Edits to a minibinder against a Methylobacterium helix-turn-helix protein

Target sequence, possibly one domain of a larger protein: MGKSGRSNGRIAPSDGRTLGERVASYLRAKHPEKTAPYVASEIGVSAETVRKWLEQGSVPNGAAMLALIRRYRMSFVDVVLGEDADEWIAELARQEEQERLEAEAAAIRQKLAFVMGGGSR

Starting binder: KKSDDDDEIARAKKRFDELFREILRIARRHSDNIKDPKEVAALLKFIIGLLGALVRKYRKRKR

The predicted pose of the binder on its target:
Amino acid sequence: MGKSGRSNGRIAPSDGRTLGERVASYLRAKHPEKTAPYVASEIGVSAETVRKWLEQGSVPNGAAMLALIRRYRMSFVDVVLGEDADEWIAELARQEEQERLEAEAAAIRQKLAFVMGGGSR
Amino acid sequence: KKSDDDDEIARAKKRFDELFREILRIARRHSDNIKDPKEVAALLKFIIGLLGALVRKYRKRKR
């Protein structure tokens, strides 16, 4: 009787994670470097508060959670709800990301047009 | 079909964004005392329920 069956009974896939762990997972994926200071600056909380979320899996309080939703919008909601997220949430998250990428592309095209048509002689 | 449907979708999206921000502003006033993880999860689900209703109106106009 082996005892090394720990690989599948200890943590369910996304179902086994708490709300706090899902928040932490999202924030680490969004900001792989200097996660706590970046998030703190983005939503107006202390970096120590964010570190508690990241390191201890603490659930942000209501005000912090709303600030996260305001800043990160539907992609945050989609990830944090996980299996409870309805498809309309994922669709909105994809639409918001599409809009963001299109805005970035437009900005790059505008910068390129400015450089190529600009006053540099 | 006409480009009028696209214009209506754009207006509905703008109204959705306005209501989204207003819902978060109102919820913000009531969230300062919410620290219990179960209450935070309930707040999230309540907000998402309201947003879902808006999205369903949105989708009815995409034809």
């Amino acid at each position: 009787m082996g005892k090394s069956g720990r690989s599948n009974g200890r943590i369910a896939p996304s179902d086994g994670r708490t709300l706090g762990e899902r928040v932490a997972s999202y924030l680490r994926a969004k900001h792989p470097e200097k996660t706590a200071p970046y998030v703190a600056s983005e939503i107006g909380v202390s970096a120590e508060t964010v570190r508690k979320w990241l390191e201890q899996g603490s659930v942000p309080n209501g005000a912090a959670m709303l600030a996260l939703i305001r800043r990160y919008r539907m992609s945050f909601v989609d990830v944090v709800l996980g299996e409870d997220a309805d498809e309309w949430i994922a669709e909105l998250a994809r639409q918001e990301e599409q809009e963001r990428l299109e805005a970035e592309a437009a900005a790059i095209r505008q910068k390129l047009a400015f450089v190529m048509g600009g006053g540099s002689r | 079909k006409k480009s009028d449907d696209d214009d209506e979708i754009a207006r509905a999206k703008k109204r959705f964004d306005e209501l989204f921000r207003e819902i978060l502003r109102i919820a913000r006033r009531h969230s300062d005392n919410i620290k219990d993880p179960k209450e935070v999860a309930a707040l999230l689900k309540f907000i998402i329920g309201l947003l879902g209703a808006l999205v369903r109106k949105y989708r009815k106009r995409k034809r």

The site is a largely hydrophobic surface formed by the target's Met65, Leu66, Ile69, Val77, Leu81 and Trp88, with a loop from Val59 to Asn61 at one edge and Arg70 and Arg73 at another. The 63-residue binder covers it with two helices joined by a loop. Structures and outcomes are computed, not measured, so each ranking reflects predicted binding. Every step modifies the baseline, the best design so far, and edits always refer to binder positions.

Step 1 makes K13G and I34H, and ranks lower than the starting design. Lys13, in the first helix, forms a salt bridge with target Glu99, while Ile34, in the loop, shares a backbone hydrogen bond with target Gly62. The variant cannot be placed reliably on the target. Glycine removes the charge and may loosen the helix, but either edit could be responsible, and both are dropped.

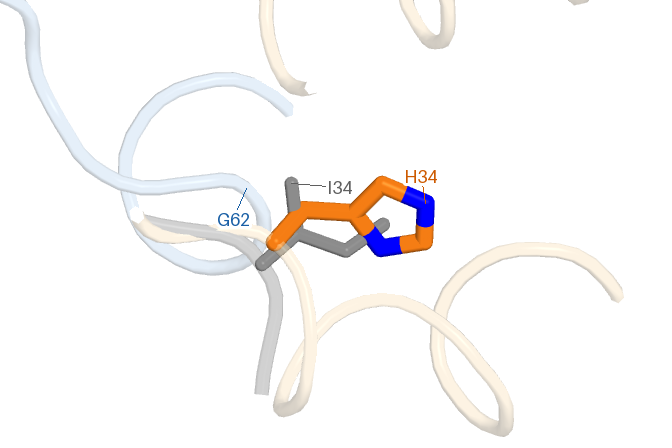
I34H beside target Gly62, with the old side chain in gray, the new one in orange and target residues in blue. The close-ups each come from a single predicted structure, whose polar contacts are dashed; the text goes by what most predictions agree on, which may be fewer bonds.

Step 2, L44N with I48F, also ranks lower. In the second helix, Leu44 rests against target Met65, and Ile48 against target Val77, Leu81 and Trp88. The new binding mode is uncertain. A polar amide may suit this greasy surface poorly, and a rigid ring may not fit it.

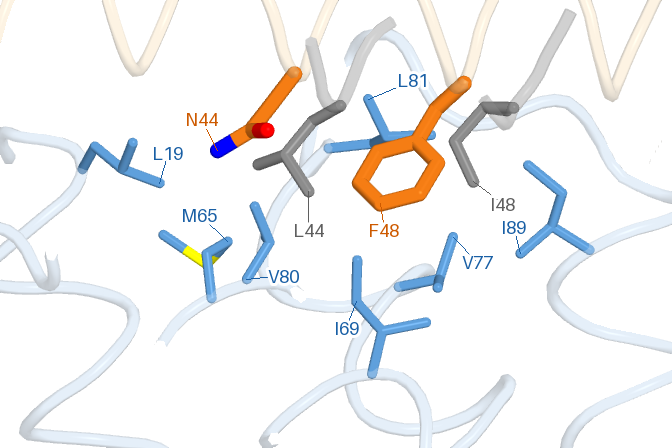
I48F and L44N with target Met65, Ile69, Val77 and Leu81.

Step 3 combines F20V, L24K and A41G, and the design falls in rank. Phe20 lies against target Ile69 and Arg73, Leu24 against target Ile69 and Arg70, and Ala41 grazes target Leu19. No dependable pose emerges. Lysine near target Arg70 is a plausible liability, though the edits cannot be separated.

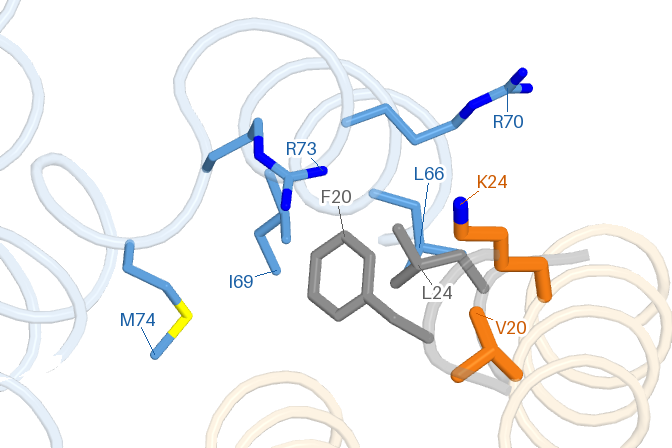
L24K and F20V with target Ile69, Arg70 and Arg73.

In step 4, F20M, L24T and L51F together rank below the baseline. They alter the same first-helix pair and Leu51, which touches target Trp88. With the complex again unresolved, one possibility is that threonine is too short and polar to cover target Ile69 as leucine does.

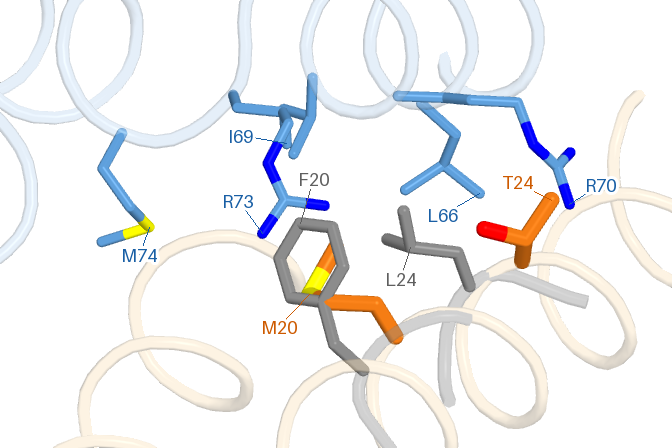
F20M and L24T, laid onto the earlier design's pose, with target Ile69, Arg70 and Arg73.

Step 5 tries L44Y alone, which ranks lower. The leucine's contact with target Met65 gives way to an uncertain pose. Together with the asparagine variant, this suggests that position 44 favors an aliphatic side chain without a polar tip.

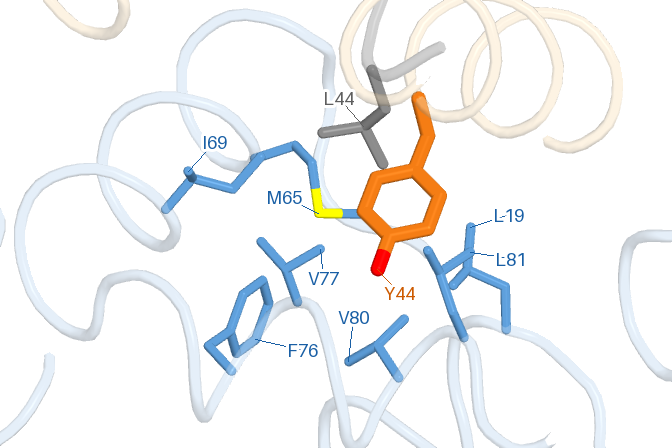
L44Y with target Met65, Ile69, Val77 and Leu81.

Step 6 pairs L24W with P37L and ranks lower. Tryptophan adds bulk where Leu24 meets target Ile69 and Arg70, and leucine replaces a proline that starts the second helix against target Val59. Crowding or a changed helix start could explain why no trustworthy pose results. The starting design remains the baseline.

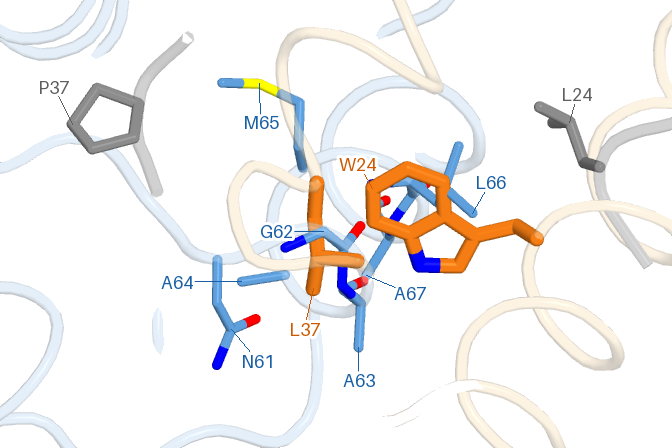
L24W and P37L, laid onto the earlier design's pose, with target residues Asn61 through Ala67.

Step 7, L44I with R59L, ranks higher and becomes the baseline. Where Leu44 meets target Met65, Ile44 also reaches target Ile69 and Leu81. Binder Arg59 only brushes target Trp88, and Leu59 has no lasting contact. Elsewhere, Phe20 gains target Met74 and Arg28 gains target Leu66 and Ala67, while Ala27 loses target Leu66 and Ile48 loses target Leu81. Isoleucine's branching plausibly fits the hydrophobic surface better, but R59L may contribute.

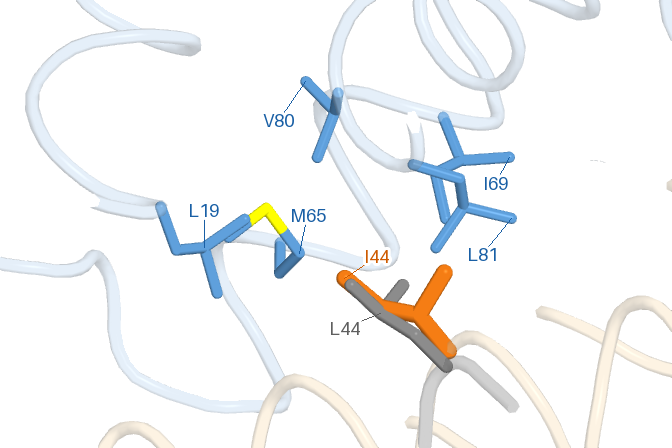
L44I with target Met65, Ile69 and Leu81.

Step 8 makes A41F, which lifts the ranking and is kept. Alanine hardly reaches target Leu19, whereas the ring lies against target Leu19, Leu81 and Asp84. It seems to fill unused space beside the hydrophobic core, outweighing a lost contact between binder Lys45 and target Asp84.

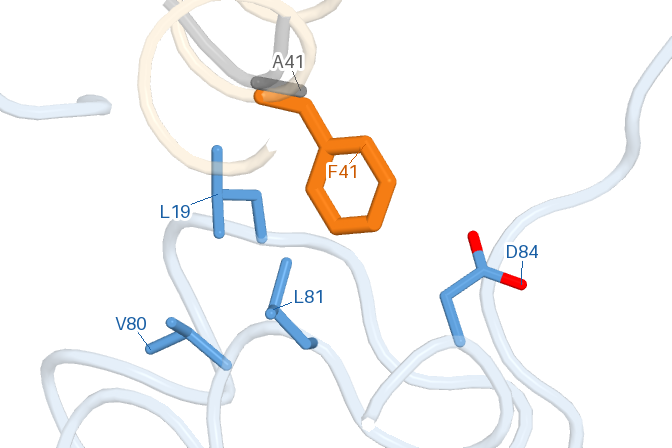
A41F with target Leu19, Val80, Leu81 and Asp84.

Step 9 brings D17E, R25D and I48M, and the trio ranks higher, so all carry forward. Glu17 preserves the salt bridge with target Arg73. Arg25 has no consistent partner, but Asp25 forms a salt bridge with target Arg70. Met48 retains the isoleucine's contacts with target Val77, Trp88 and Ile89 and adds target Ile69. Binder Leu51 also regains target Trp88, while Phe20 loses target Arg73. Complementary charge and a flexible hydrophobic chain are both credible reasons for the gain.

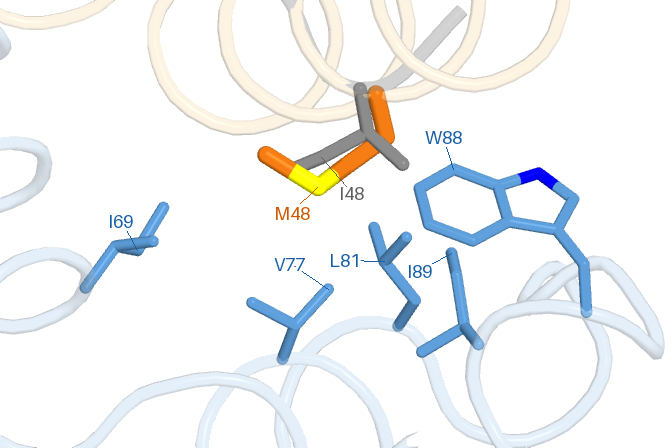
I48M with target Ile69, Val77, Trp88 and Ile89.

Step 10 applies D25K and R28F, and ranks far lower. Lysine puts a positive charge where Asp25 pairs with target Arg70, and phenylalanine replaces an arginine lying along target Ala63 and Leu66. The variant has no reliable placement. Repulsion is a reasonable suspect, although earlier baselines tolerate Arg25, so the ring may matter too. Neither edit stays.

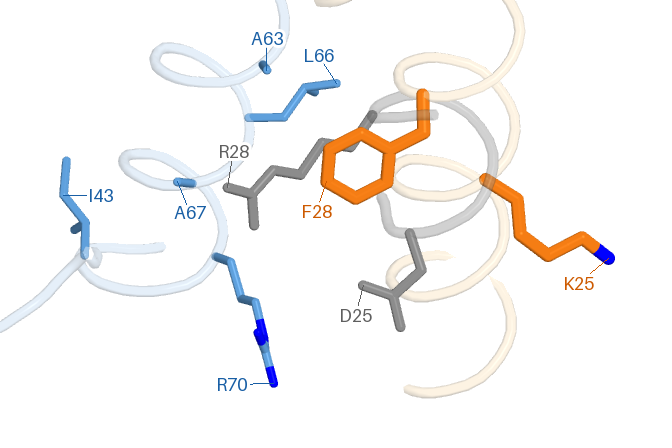
R28F and D25K with target Ala63, Leu66, Ala67 and Arg70.

Step 11, F20T with G52E, ranks above the baseline and replaces it. Thr20 gives up the phenylalanine's contacts with target Ile69, Arg70 and Met74, and binder Met48 picks up target Met74. Glu52 leans on target Trp88, which glycine scarcely touches, but sits near the like charge of target Asp86. Binder Leu51 loses target Trp88. The contacts do not clearly explain the gain, though replacing glycine may steady the helix. Evidently Phe20 is not essential here.

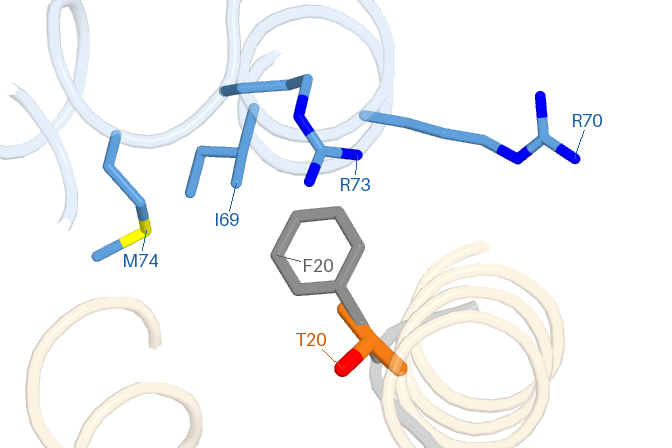
F20T with target Ile69, Arg70, Arg73 and Met74.

Step 12 tests S31A, which ranks about level and is not kept. Both residues nestle against target Gly62 and Ala63 and make the same backbone hydrogen bonds to them, so the serine hydroxyl appears dispensable.

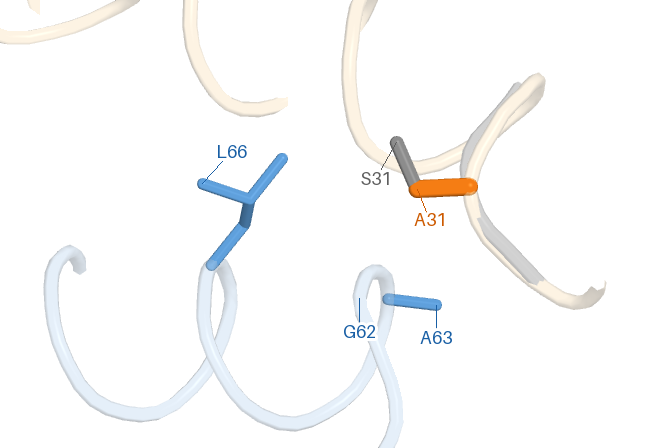
S31A with target Gly62, Ala63 and Leu66.

With I47V, step 13 leaves the ranking essentially unchanged. Valine sits against target Leu66, which isoleucine only skims, but this second-helix adjustment brings no clear predicted benefit, and Ile47 stays.

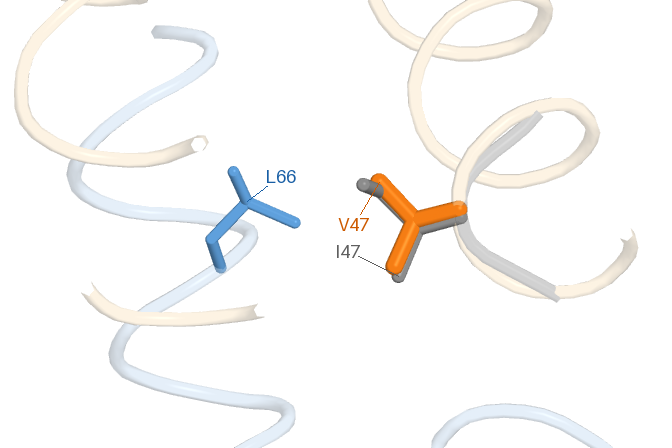
I47V with target Leu66.

Step 14 makes V40I and E52A, ranks lower and is set aside. Ile40 keeps the valine's contacts with target Leu19, Asn61 and Met65 but loses target Val59. Ala52 still touches target Trp88 and removes the charge near target Asp86. Binder Arg28 also loses target Ala63, and Met48 loses target Ile69. The larger residue at 40 may shift the helix, or alanine may cover the tryptophan less well.

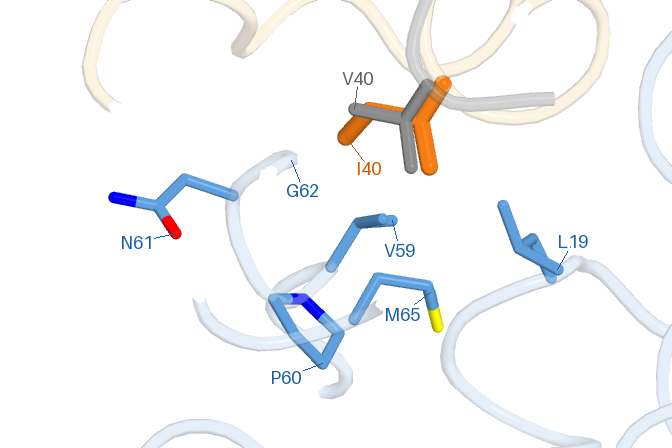
V40I with target Leu19, Val59, Asn61 and Met65.

Step 15 joins T20R to S31A, and the pair ranks higher, giving a new baseline. Thr20 has no stable contact, whereas Arg20 lies along target Arg70 and Arg73 and hydrogen bonds to the backbone of target Ile69 and Arg70. Ala31 keeps the serine's contacts. Since S31A alone makes little difference on the same baseline, the gain probably belongs to arginine. Its bonds near the end of a target helix seem to outweigh the like charge of target Arg73.

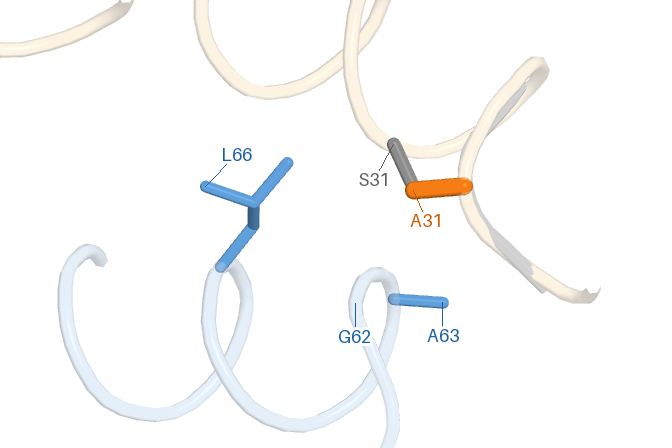
S31A with target Gly62, Ala63 and Leu66.

In step 16, D32G and V55S send the design far down the ranking, and both are discarded. In the loop, Asp32 has a backbone hydrogen bond to target Asn61, while Gly32 bonds to the backbone of target Gly62 and Ala63 instead. Ser55 loses the valine's contact with target Trp88. Binder Ala27 gains target Leu66, but Arg20 and Arg21 both lose their hold on target Arg70. A looser loop or a less covered tryptophan could underlie the drop.

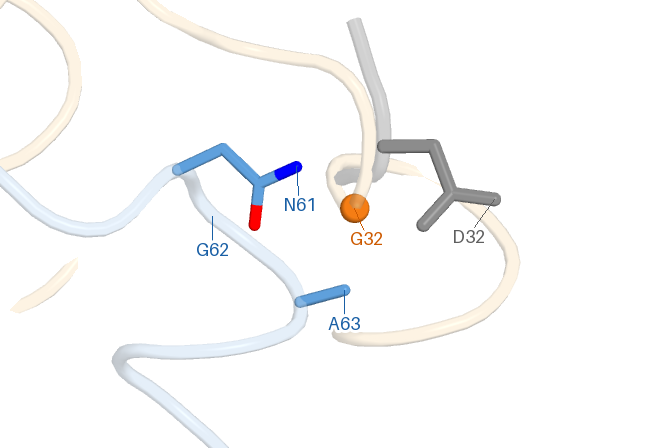
D32G with target Asn61, Gly62 and Ala63.

Step 17, R29K with K35N, ranks about the same, so the baseline stands. Position 29 has no regular target partner with either residue, and loop position 35 only grazes target Asn61 before and after. Both appear peripheral.

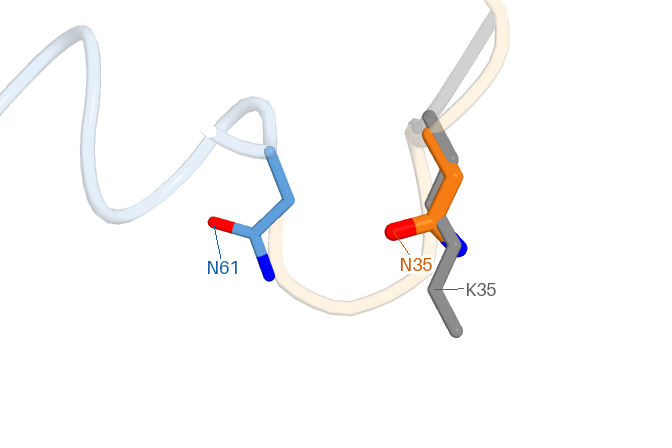
K35N with target Asn61.

The best design comes from step 15. It ranks far higher than the start, has a confidently predicted interface, and carries D17E, F20R, R25D, S31A, A41F, L44I, I48M, G52E and R59L.

Its sequence is: KKSDDDDEIARAKKRFEELRREILDIARRHADNIKDPKEVFALIKFIMGLLEALVRKYLKRKR

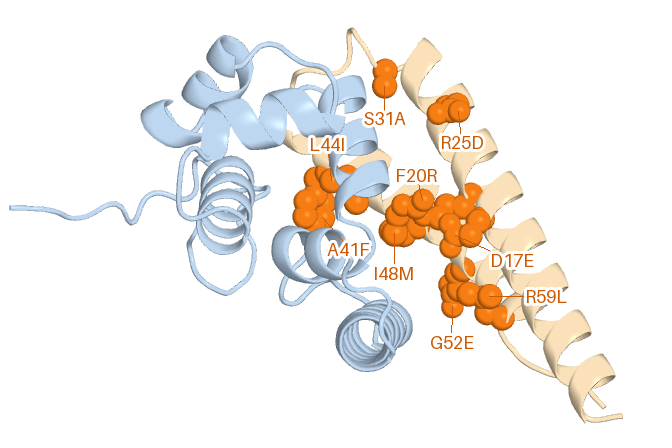
The whole final complex, with the target in pale blue, the binder in pale orange and side chains that differ from the start as orange spheres.

The predictions favor a hydrophobic second helix on the binder: Phe41 beside target Leu81, Ile44 against target Met65 and Ile69, and flexible Met48 reaching target Val77, Trp88 and Ile89. Val40 holds one end, while Glu52 and Val55 cover target Trp88 at the other. On the first helix, they favor Leu24 over target Ile69, acids at 17 and 25 facing target Arg73 and Arg70, and Arg20 bonding to the target backbone, with Lys13 still paired to target Glu99. The loop binds mainly through its backbone, with serine or alanine acceptable at 31.

The clearest thing to avoid is tyrosine at 44, which ranks lower on its own. Other cautions come from combined edits and are less certain: replacing Leu24, putting asparagine at 44 or phenylalanine at 48, and especially pairing lysine at 25 with phenylalanine at 28, or glycine at 32 with serine at 55.